# Mutations in a nanobody modelled against a BrnT family toxin

The target is a BrnT family toxin from Acidobacteriota.

Target sequence: MKFTWDENKARKVKDEHKVEFDKIFDIFEDDFSLDIIDEKHSTPNETRFIIVGLTAEYGLIHLVYTMPSDEEIHFITARKAGKFYVEQYEENIRRT

Starting nanobody, numbered sequentially along the chain: QVQLQESGGGLVQAGESLRLSCAASGGTVIILSMGWFRQAPGKEREFVASINALGKTGYAMDFVKGRFTISRDNSKNTLYLQMNSLKPEDTAVYYCAAARSWRVGRPEEEYDYWGQGTQVTVSS

Folding the sequences together gives this model.
């Protein structure tokens, strides 16, 4: 499995959201993550995913990604999770 | 649509090994984790092991005591369960399951797709 991104987009995300893509790989190991298919932005040829999960560097992150193959995760954008997703994440913890 | 097909079940004697396989097909890009469950006669279906697309694993503590190993071949979309030192209490129908989530070690209700099951019978 490899992680990829557009470098121009990574710079914009770092500048605008203060999140570095190479510091959030641990988001996929969160046992309480919210995993969502972004149907509005998905196409037949490209499924877009959202994961809301805890990272050591930034706390709770909202990450948008695609999987061009079974061995690649391509990051689109990331930011610290907003209030709505924080509440959904906390509710998910209570249910488990 | 996602389809799961188990294979590799059968009749074996106690102490022998079996390797179960589960082939996934039909839109598998949305499968982020897979797992094995089993159901013995007269019992509820129970979690055995799971693995996500990054190789993180979860095992049921009580009946996997180092005897079972889950693995996944992403290039073939195939899930495996290596079962060593089989005991009569391992007799069950084994089910492959898949989820649209990275989380492992999960209740069966959180799995989105299921195979039909394969019988494993261990005789003394």
């Amino acid at each position: 499995m490899k992680f990829t991104w557009d470098e121009n987009k990574a710079r914009k995300v770092k500048d605008e959201h203060k999140v570095e893509f190479d510091k959030i790989f641990d988001i996929f190991e969160d046992d309480f993550s919210l995993d969502i298919i972004d149907e509005k932005h998905s196409t037949p040829n490209e499924t877009r995913f959202i994961i809301v999960g805890l990272t050591a560097e930034y706390g709770l992150i909202h990450l948008v990604y695609t999987m061009p193959s079974d061995e690649e995760i391509h990051f689109i954008t990331a930011r610290k999770a907003g209030k709505f997703y924080v509440e959904q994440y906390e509710e998910n913890i209570r249910r488990t | 649509q996602v389809q799961l097909q188990e294979s590799g079940g059968g009749l074996v004697q106690a102490g022998e090994s079996l390797r179960l396989s589960c082939a996934a097909s039909g839109g598998t890009v949305i499968i982020l984790s897979m797992g094995w469950f089993r159901q013995a006669p007269g019992k509820e279906r129970e979690f055995v092991a799971s693995i996500n697309a990054l190789g993180k694993t979860g095992y049921a503590m009580d009946f996997v005591k180092g005897r079972f190993t889950i693995s996944r071949d992403n290039s073939k979309n195939t899930l495996y369960l290596q079962m060593n030192s089989l005991k009569p209490e391992d007799t069950a129908v084994y089910y492959c399951a898949a989820a649209r989530s990275w989380r492992v070690g999960r209740p069966e209700e959180e799995y989105d797709y299921w195979g039909q099951g394969t019988q494993v019978t261990v005789s003394s």

All structures and binding effects described here come from computation, not from measurement.

## 1. S101I

Compared with the starting nanobody, the first working design, the binder carrying S101I shows a large loss of predicted affinity. S101, in CDR3, rests against target D35 and hydrogen-bonds to it. The candidate cannot be placed reliably on the target, plausibly because isoleucine has no hydroxyl and brings hydrocarbon bulk up to a carboxylate.

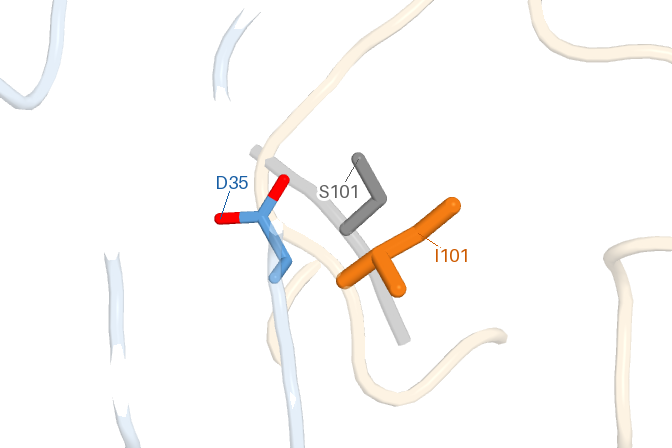
S101I beside target D35, with the old side chain gray, the new one orange and target residues blue. Only one of the repeated predictions is pictured each time, with dashes for its possible hydrogen bonds; a bond that most other predictions lack is treated as absent in the text.

## 2. V29F and L32I

With V29F and L32I included, the binder is expected to underperform the working design. Both CDR1 residues only graze the target, V29 at T47, F49 and M67, and L32 at F49, Y65 and M67. No dependable pose emerges, so the contacts do not reveal which mutation is responsible.

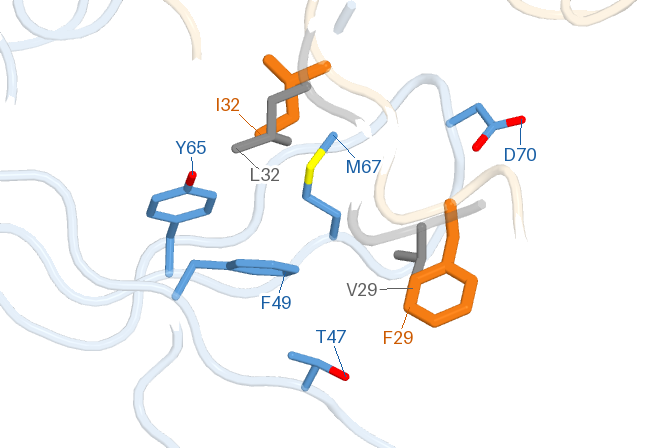
V29F and L32I with target T47, F49, Y65, M67 and D70.

## 3. L54F, K56R and S101A

The modelled grip of the L54F, K56R and S101A variant loosens sharply. In CDR2, L54 lies against target M1, F3 and F28, while K56 forms a salt bridge with D31 and a hydrogen bond to the E29 backbone. The candidate's placement is uncertain. Losing the S101 hydroxyl is one possible cause, but the larger CDR2 side chains may also fit poorly.

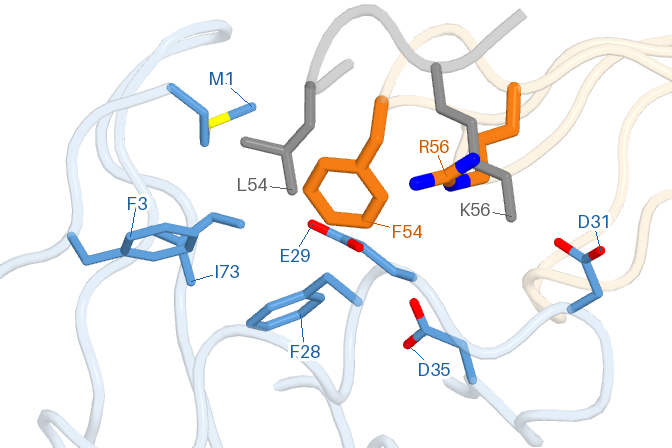
L54F and K56R with target M1, F3, F28, E29, D31, D35 and I73.

## 4. A53V and W102I

Relative to the working design, A53V with W102I brings a steep fall in computed affinity. Binder A53 merely brushes target M1. W102, by contrast, nestles among F28, Y65, M67 and I73, hydrogen-bonds to Y65, and makes a backbone hydrogen bond with D35. No convincing complex results. Replacing the broad indole seems the likelier cause, though this pair cannot establish it.

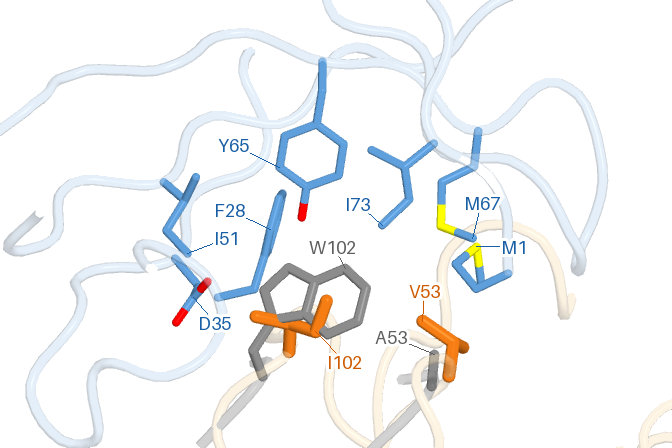
W102I and A53V with target M1, F28, D35, I51, Y65, M67 and I73.

## 5. W102M

As long as W102M is present, the binder is predicted to fall far behind the working design. This mutation alone leaves the binding mode unresolved. Methionine is hydrophobic but has neither a flat ring nor an indole NH, which suggests that the target surface around F28 and Y65 needs tryptophan's shape, its hydrogen bonding, or both.

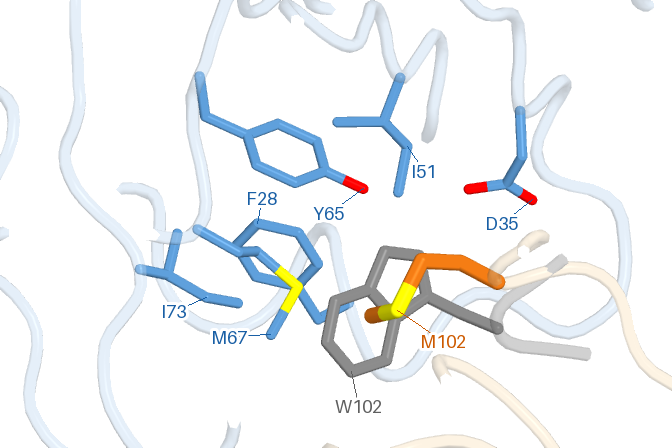
W102M with target F28, D35, I51, Y65, M67 and I73.

## 6. A53L, S101R and V104Y

The predicted hold of the A53L, S101R and V104Y variant weakens greatly. Binder A53 is peripheral and V104 has no consistent target contact, whereas S101 bonds to D35. Arginine could in principle pair with that aspartate, yet no reliable pose appears. It may be too long for the site, although the other mutations could contribute.

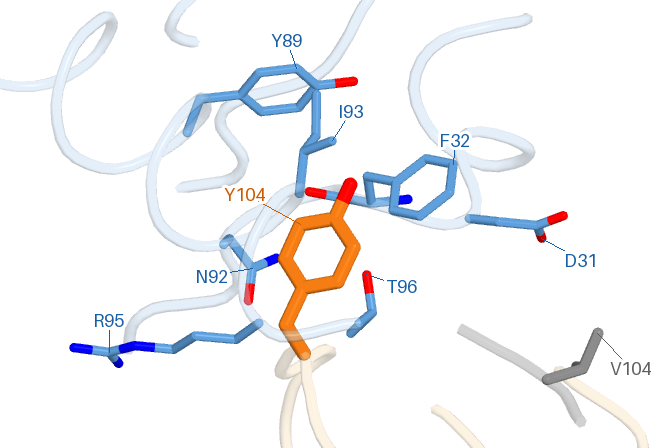
V104Y laid onto the earlier design's pose, near target D31, F32, Y89, N92, I93, R95 and T96.

## 7. P107R

Against the working design, the binder carrying P107R shows a gain in predicted affinity. P107, in CDR3, has no lasting contact with the target, and the new arginine sits near target R95, a like charge that does not explain the gain. Elsewhere, binder R103 acquires a salt bridge with D35, so removing proline may let the loop settle differently. This candidate becomes the working design.

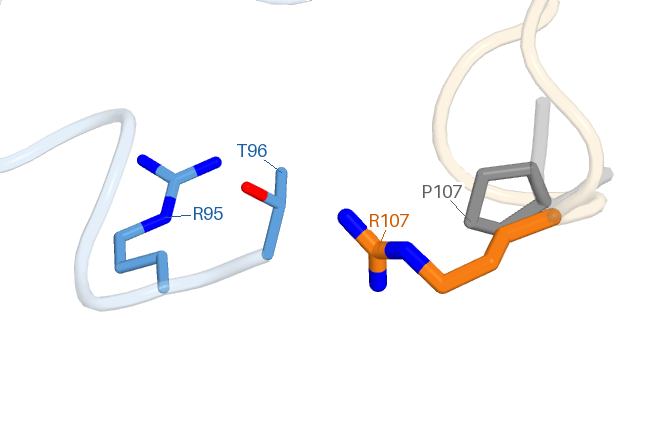
P107R near target R95 and T96.

## 8. R100Y, W102I and R103M

With R100Y, W102I and R103M, the binder is expected to trail the working design badly. Binder R100 skims target D35 and I37, and W102 now lies against F28, I51 and I73. R103 rests on D31 and F32, hydrogen-bonds to the S33 backbone and pairs with D35. The candidate has no trustworthy placement. Losing tryptophan could suffice, but removing positive charge beside an acidic surface may add to the cost.

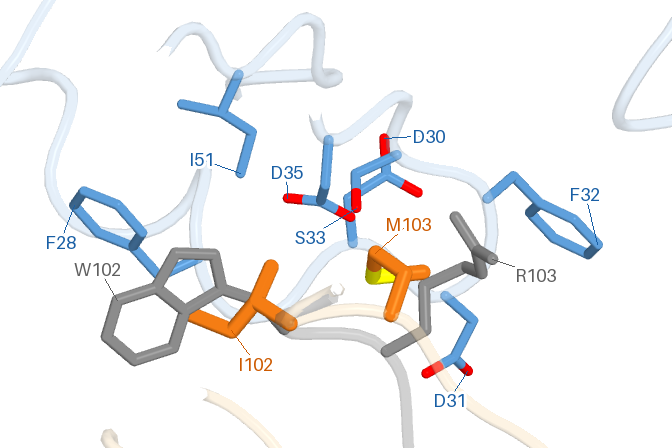
R103M and W102I laid onto the earlier design's pose, with target F28, D30, D31, F32, S33, D35 and I51.

## 9. I30T, A53K and E110D

The modelled grip of the I30T, A53K and E110D variant tightens. Where binder A53 only brushed M1, K53 forms a salt bridge with target D70. T30 keeps the contact with I37 but loses F49, and position 110 stays out of steady contact. Meanwhile, binder R107 gains a hydrogen bond to the R95 backbone, L54 leaves F3, and R103 loses its bridge to D35. The new charge pair is an attractive explanation, but it is not tested alone. All three mutations are carried forward.

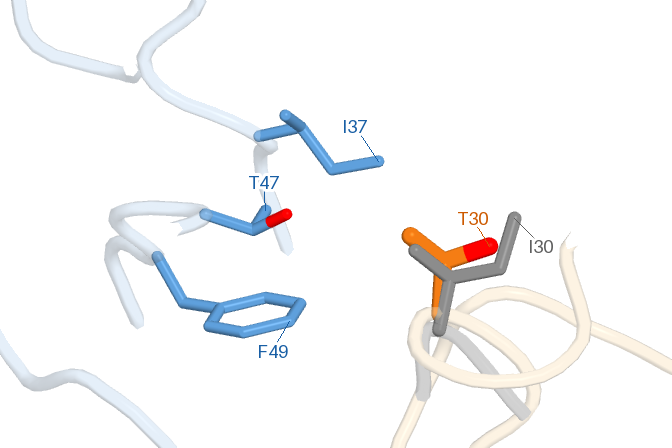
I30T with target I37, T47 and F49.

## 10. L32V, S101N and E109N

Compared with the working design, L32V, S101N and E109N together cause a large drop in computed affinity. Binder N101 still touches target D35 but lacks serine's hydrogen bond, so polarity alone seems insufficient. V32 gives up leucine's faint contact with Y65 and M67, T30 loses I37, and position 109 has no stable contact either way. Added contacts from binder K53 to M1, L54 to F3 and K56 to E29 apparently do not compensate.

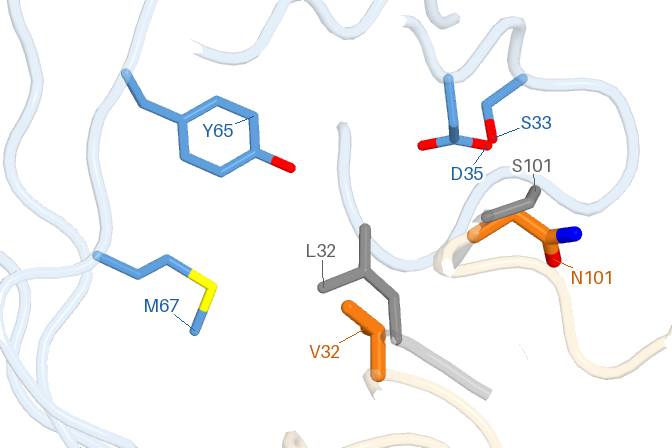
S101N and L32V with target S33, D35, Y65 and M67.

## 11. T30E and R107G

As long as T30E and R107G are included, the binder is predicted to underperform the working design. E30 still meets target I37, placing a charged residue against a hydrophobic one. G107 loses arginine's hydrogen bond to the R95 backbone and may make CDR3 more flexible. Either change could account for the decline.

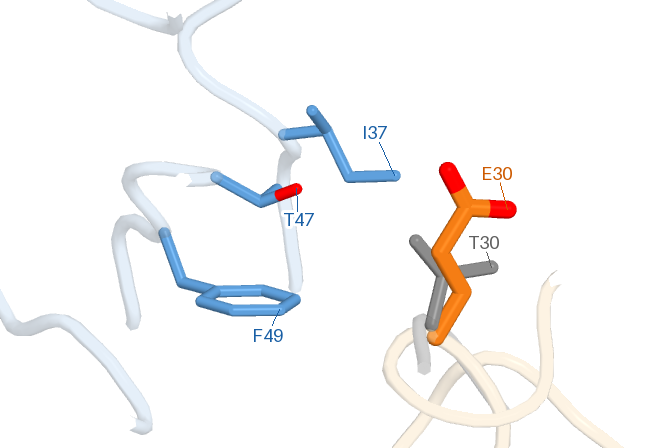
T30E with target I37, T47 and F49.

## 12. V29I and T30I

The computed hold of the V29I and T30I variant strengthens. Binder V29 only grazes target T47 and F49, whereas I29 settles against M67, S69 and D70. Restoring I30 recovers F49 alongside I37. Fuller nonpolar packing by CDR1 probably underlies the gain, though the two contributions cannot be separated. Both mutations enter the working design.

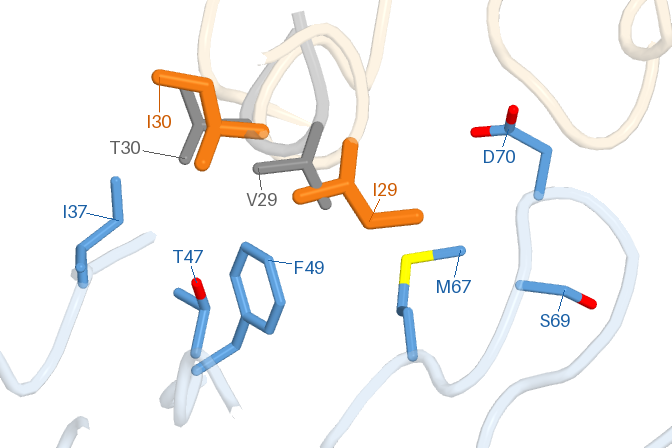
V29I and T30I with target I37, T47, F49, M67, S69 and D70.

## 13. R103S

In comparison with the working design, the binder carrying R103S shows essentially no change in predicted affinity. R103 lies along target D31, F32 and S33. Serine keeps D31, gives up F32, and hydrogen-bonds to S33, including its backbone. Elsewhere, binder R100 loses its contact with I37 and R107 approaches the like-charged R95. These changes appear to balance, implying that position 103 need not be charged. The working design retains arginine.

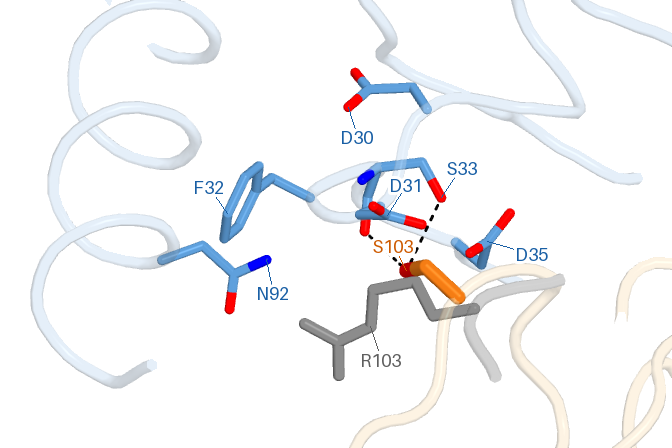
R103S with target D30, D31, F32, S33, D35 and N92.

## 14. I29D

With I29D, the binder is expected to bind more weakly than the working design. Isoleucine's contacts with target M67, S69 and D70 vanish, and aspartate makes only glancing contact with T47 and F49. A carboxylate is presumably a poor partner for both the nonpolar M67 and the acidic D70.

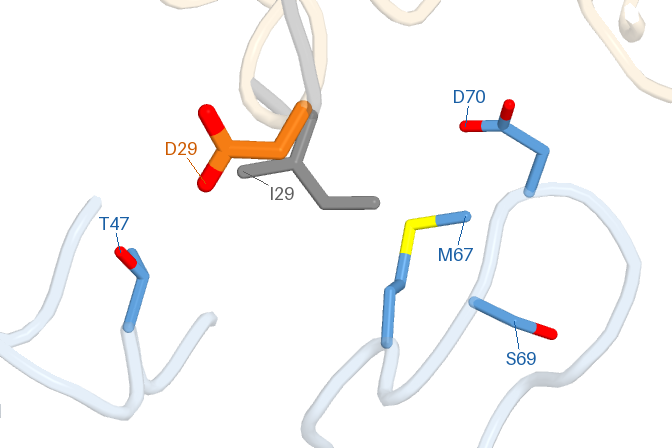
I29D with target T47, M67, S69 and D70.

## 15. I30Y, L32E and S101R

The predicted grip of the I30Y, L32E and S101R variant slackens drastically. In the working design, I30 and L32 both lean on target F49, I30 also meets I37, and S101 bonds to D35. The candidate finds no credible pose. Added bulk at 30, charge at 32 and the missing hydroxyl at 101 are all plausible causes.

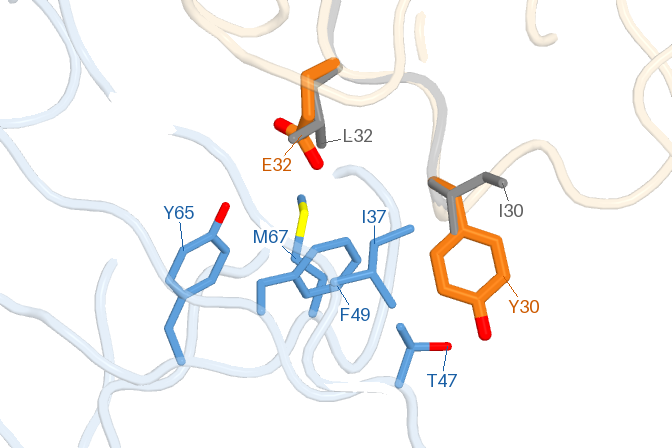
I30Y and L32E laid onto the earlier design's pose, with target I37, T47, F49, Y65 and M67.

## 16. L54Q

Relative to the working design, the binder carrying L54Q loses computed affinity. L54 contacts target M1 and F28, but glutamine keeps only M1, probably because its polar amide suits the aromatic ring less well. Binder W102 gains contact with M1, while I29 loses S69 and R103 loses S33. Leucine is kept.

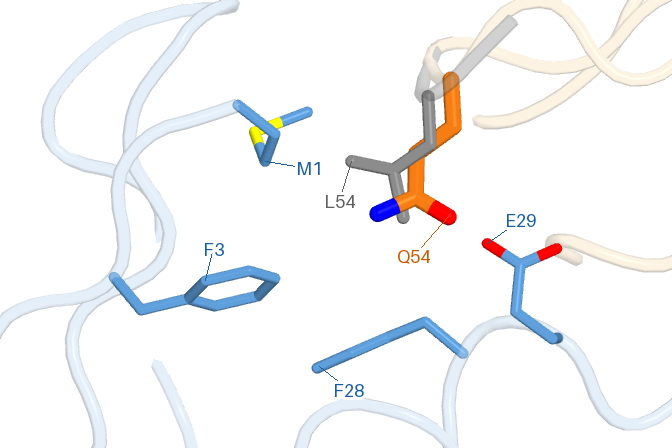
L54Q with target M1, F3, F28 and E29.

## What the target wants from a binder

Candidate 12 is the best design overall, differing from the start by V29I, A53K, P107R and E110D. It is predicted to bind far better than the starting nanobody, with moderate confidence in the modelled interface.

Final sequence: QVQLQESGGGLVQAGESLRLSCAASGGTIIILSMGWFRQAPGKEREFVASINKLGKTGYAMDFVKGRFTISRDNSKNTLYLQMNSLKPEDTAVYYCAAARSWRVGRREEDYDYWGQGTQVTVSS

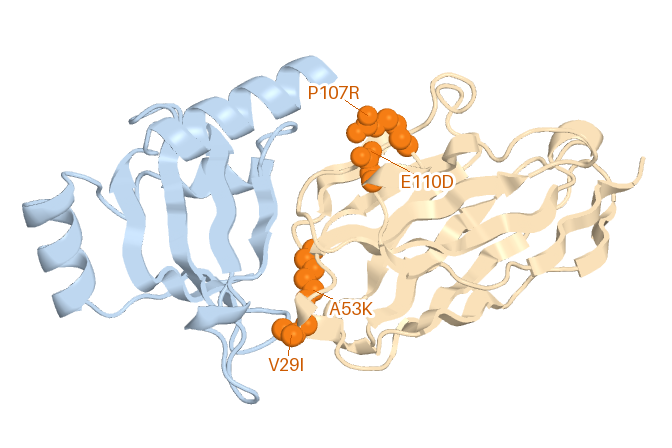
The final complex, with the target pale blue, the binder pale orange and side chains that differ from the start as orange spheres.

The predictions favor keeping S101 and W102 at the heart of the binder's interface. The small hydroxyl residue bonds to target D35, while the indole covers F28, M67 and I73 and bonds to Y65. Every candidate that replaces either residue fares far worse.

Around this core, they favor medium-sized aliphatic side chains: I29 against target M67, S69 and D70, I30 against I37 and F49, L32 against F49, and L54 against M1 and F28. Positive charge appears well placed at K53 and K56, opposite target D70 and D31, though neither is tested alone. Arginine is preferred to proline at binder position 107, perhaps indirectly, and position 103 accepts arginine or serine.

The changes to avoid, on these predictions, are replacing S101 or W102 and putting aspartate at 29 or glutamine at 54. Acidic residues at 30 or 32 and aromatic ones at 29, 30 or 54 also look unfavorable, although that evidence comes only from combined mutations.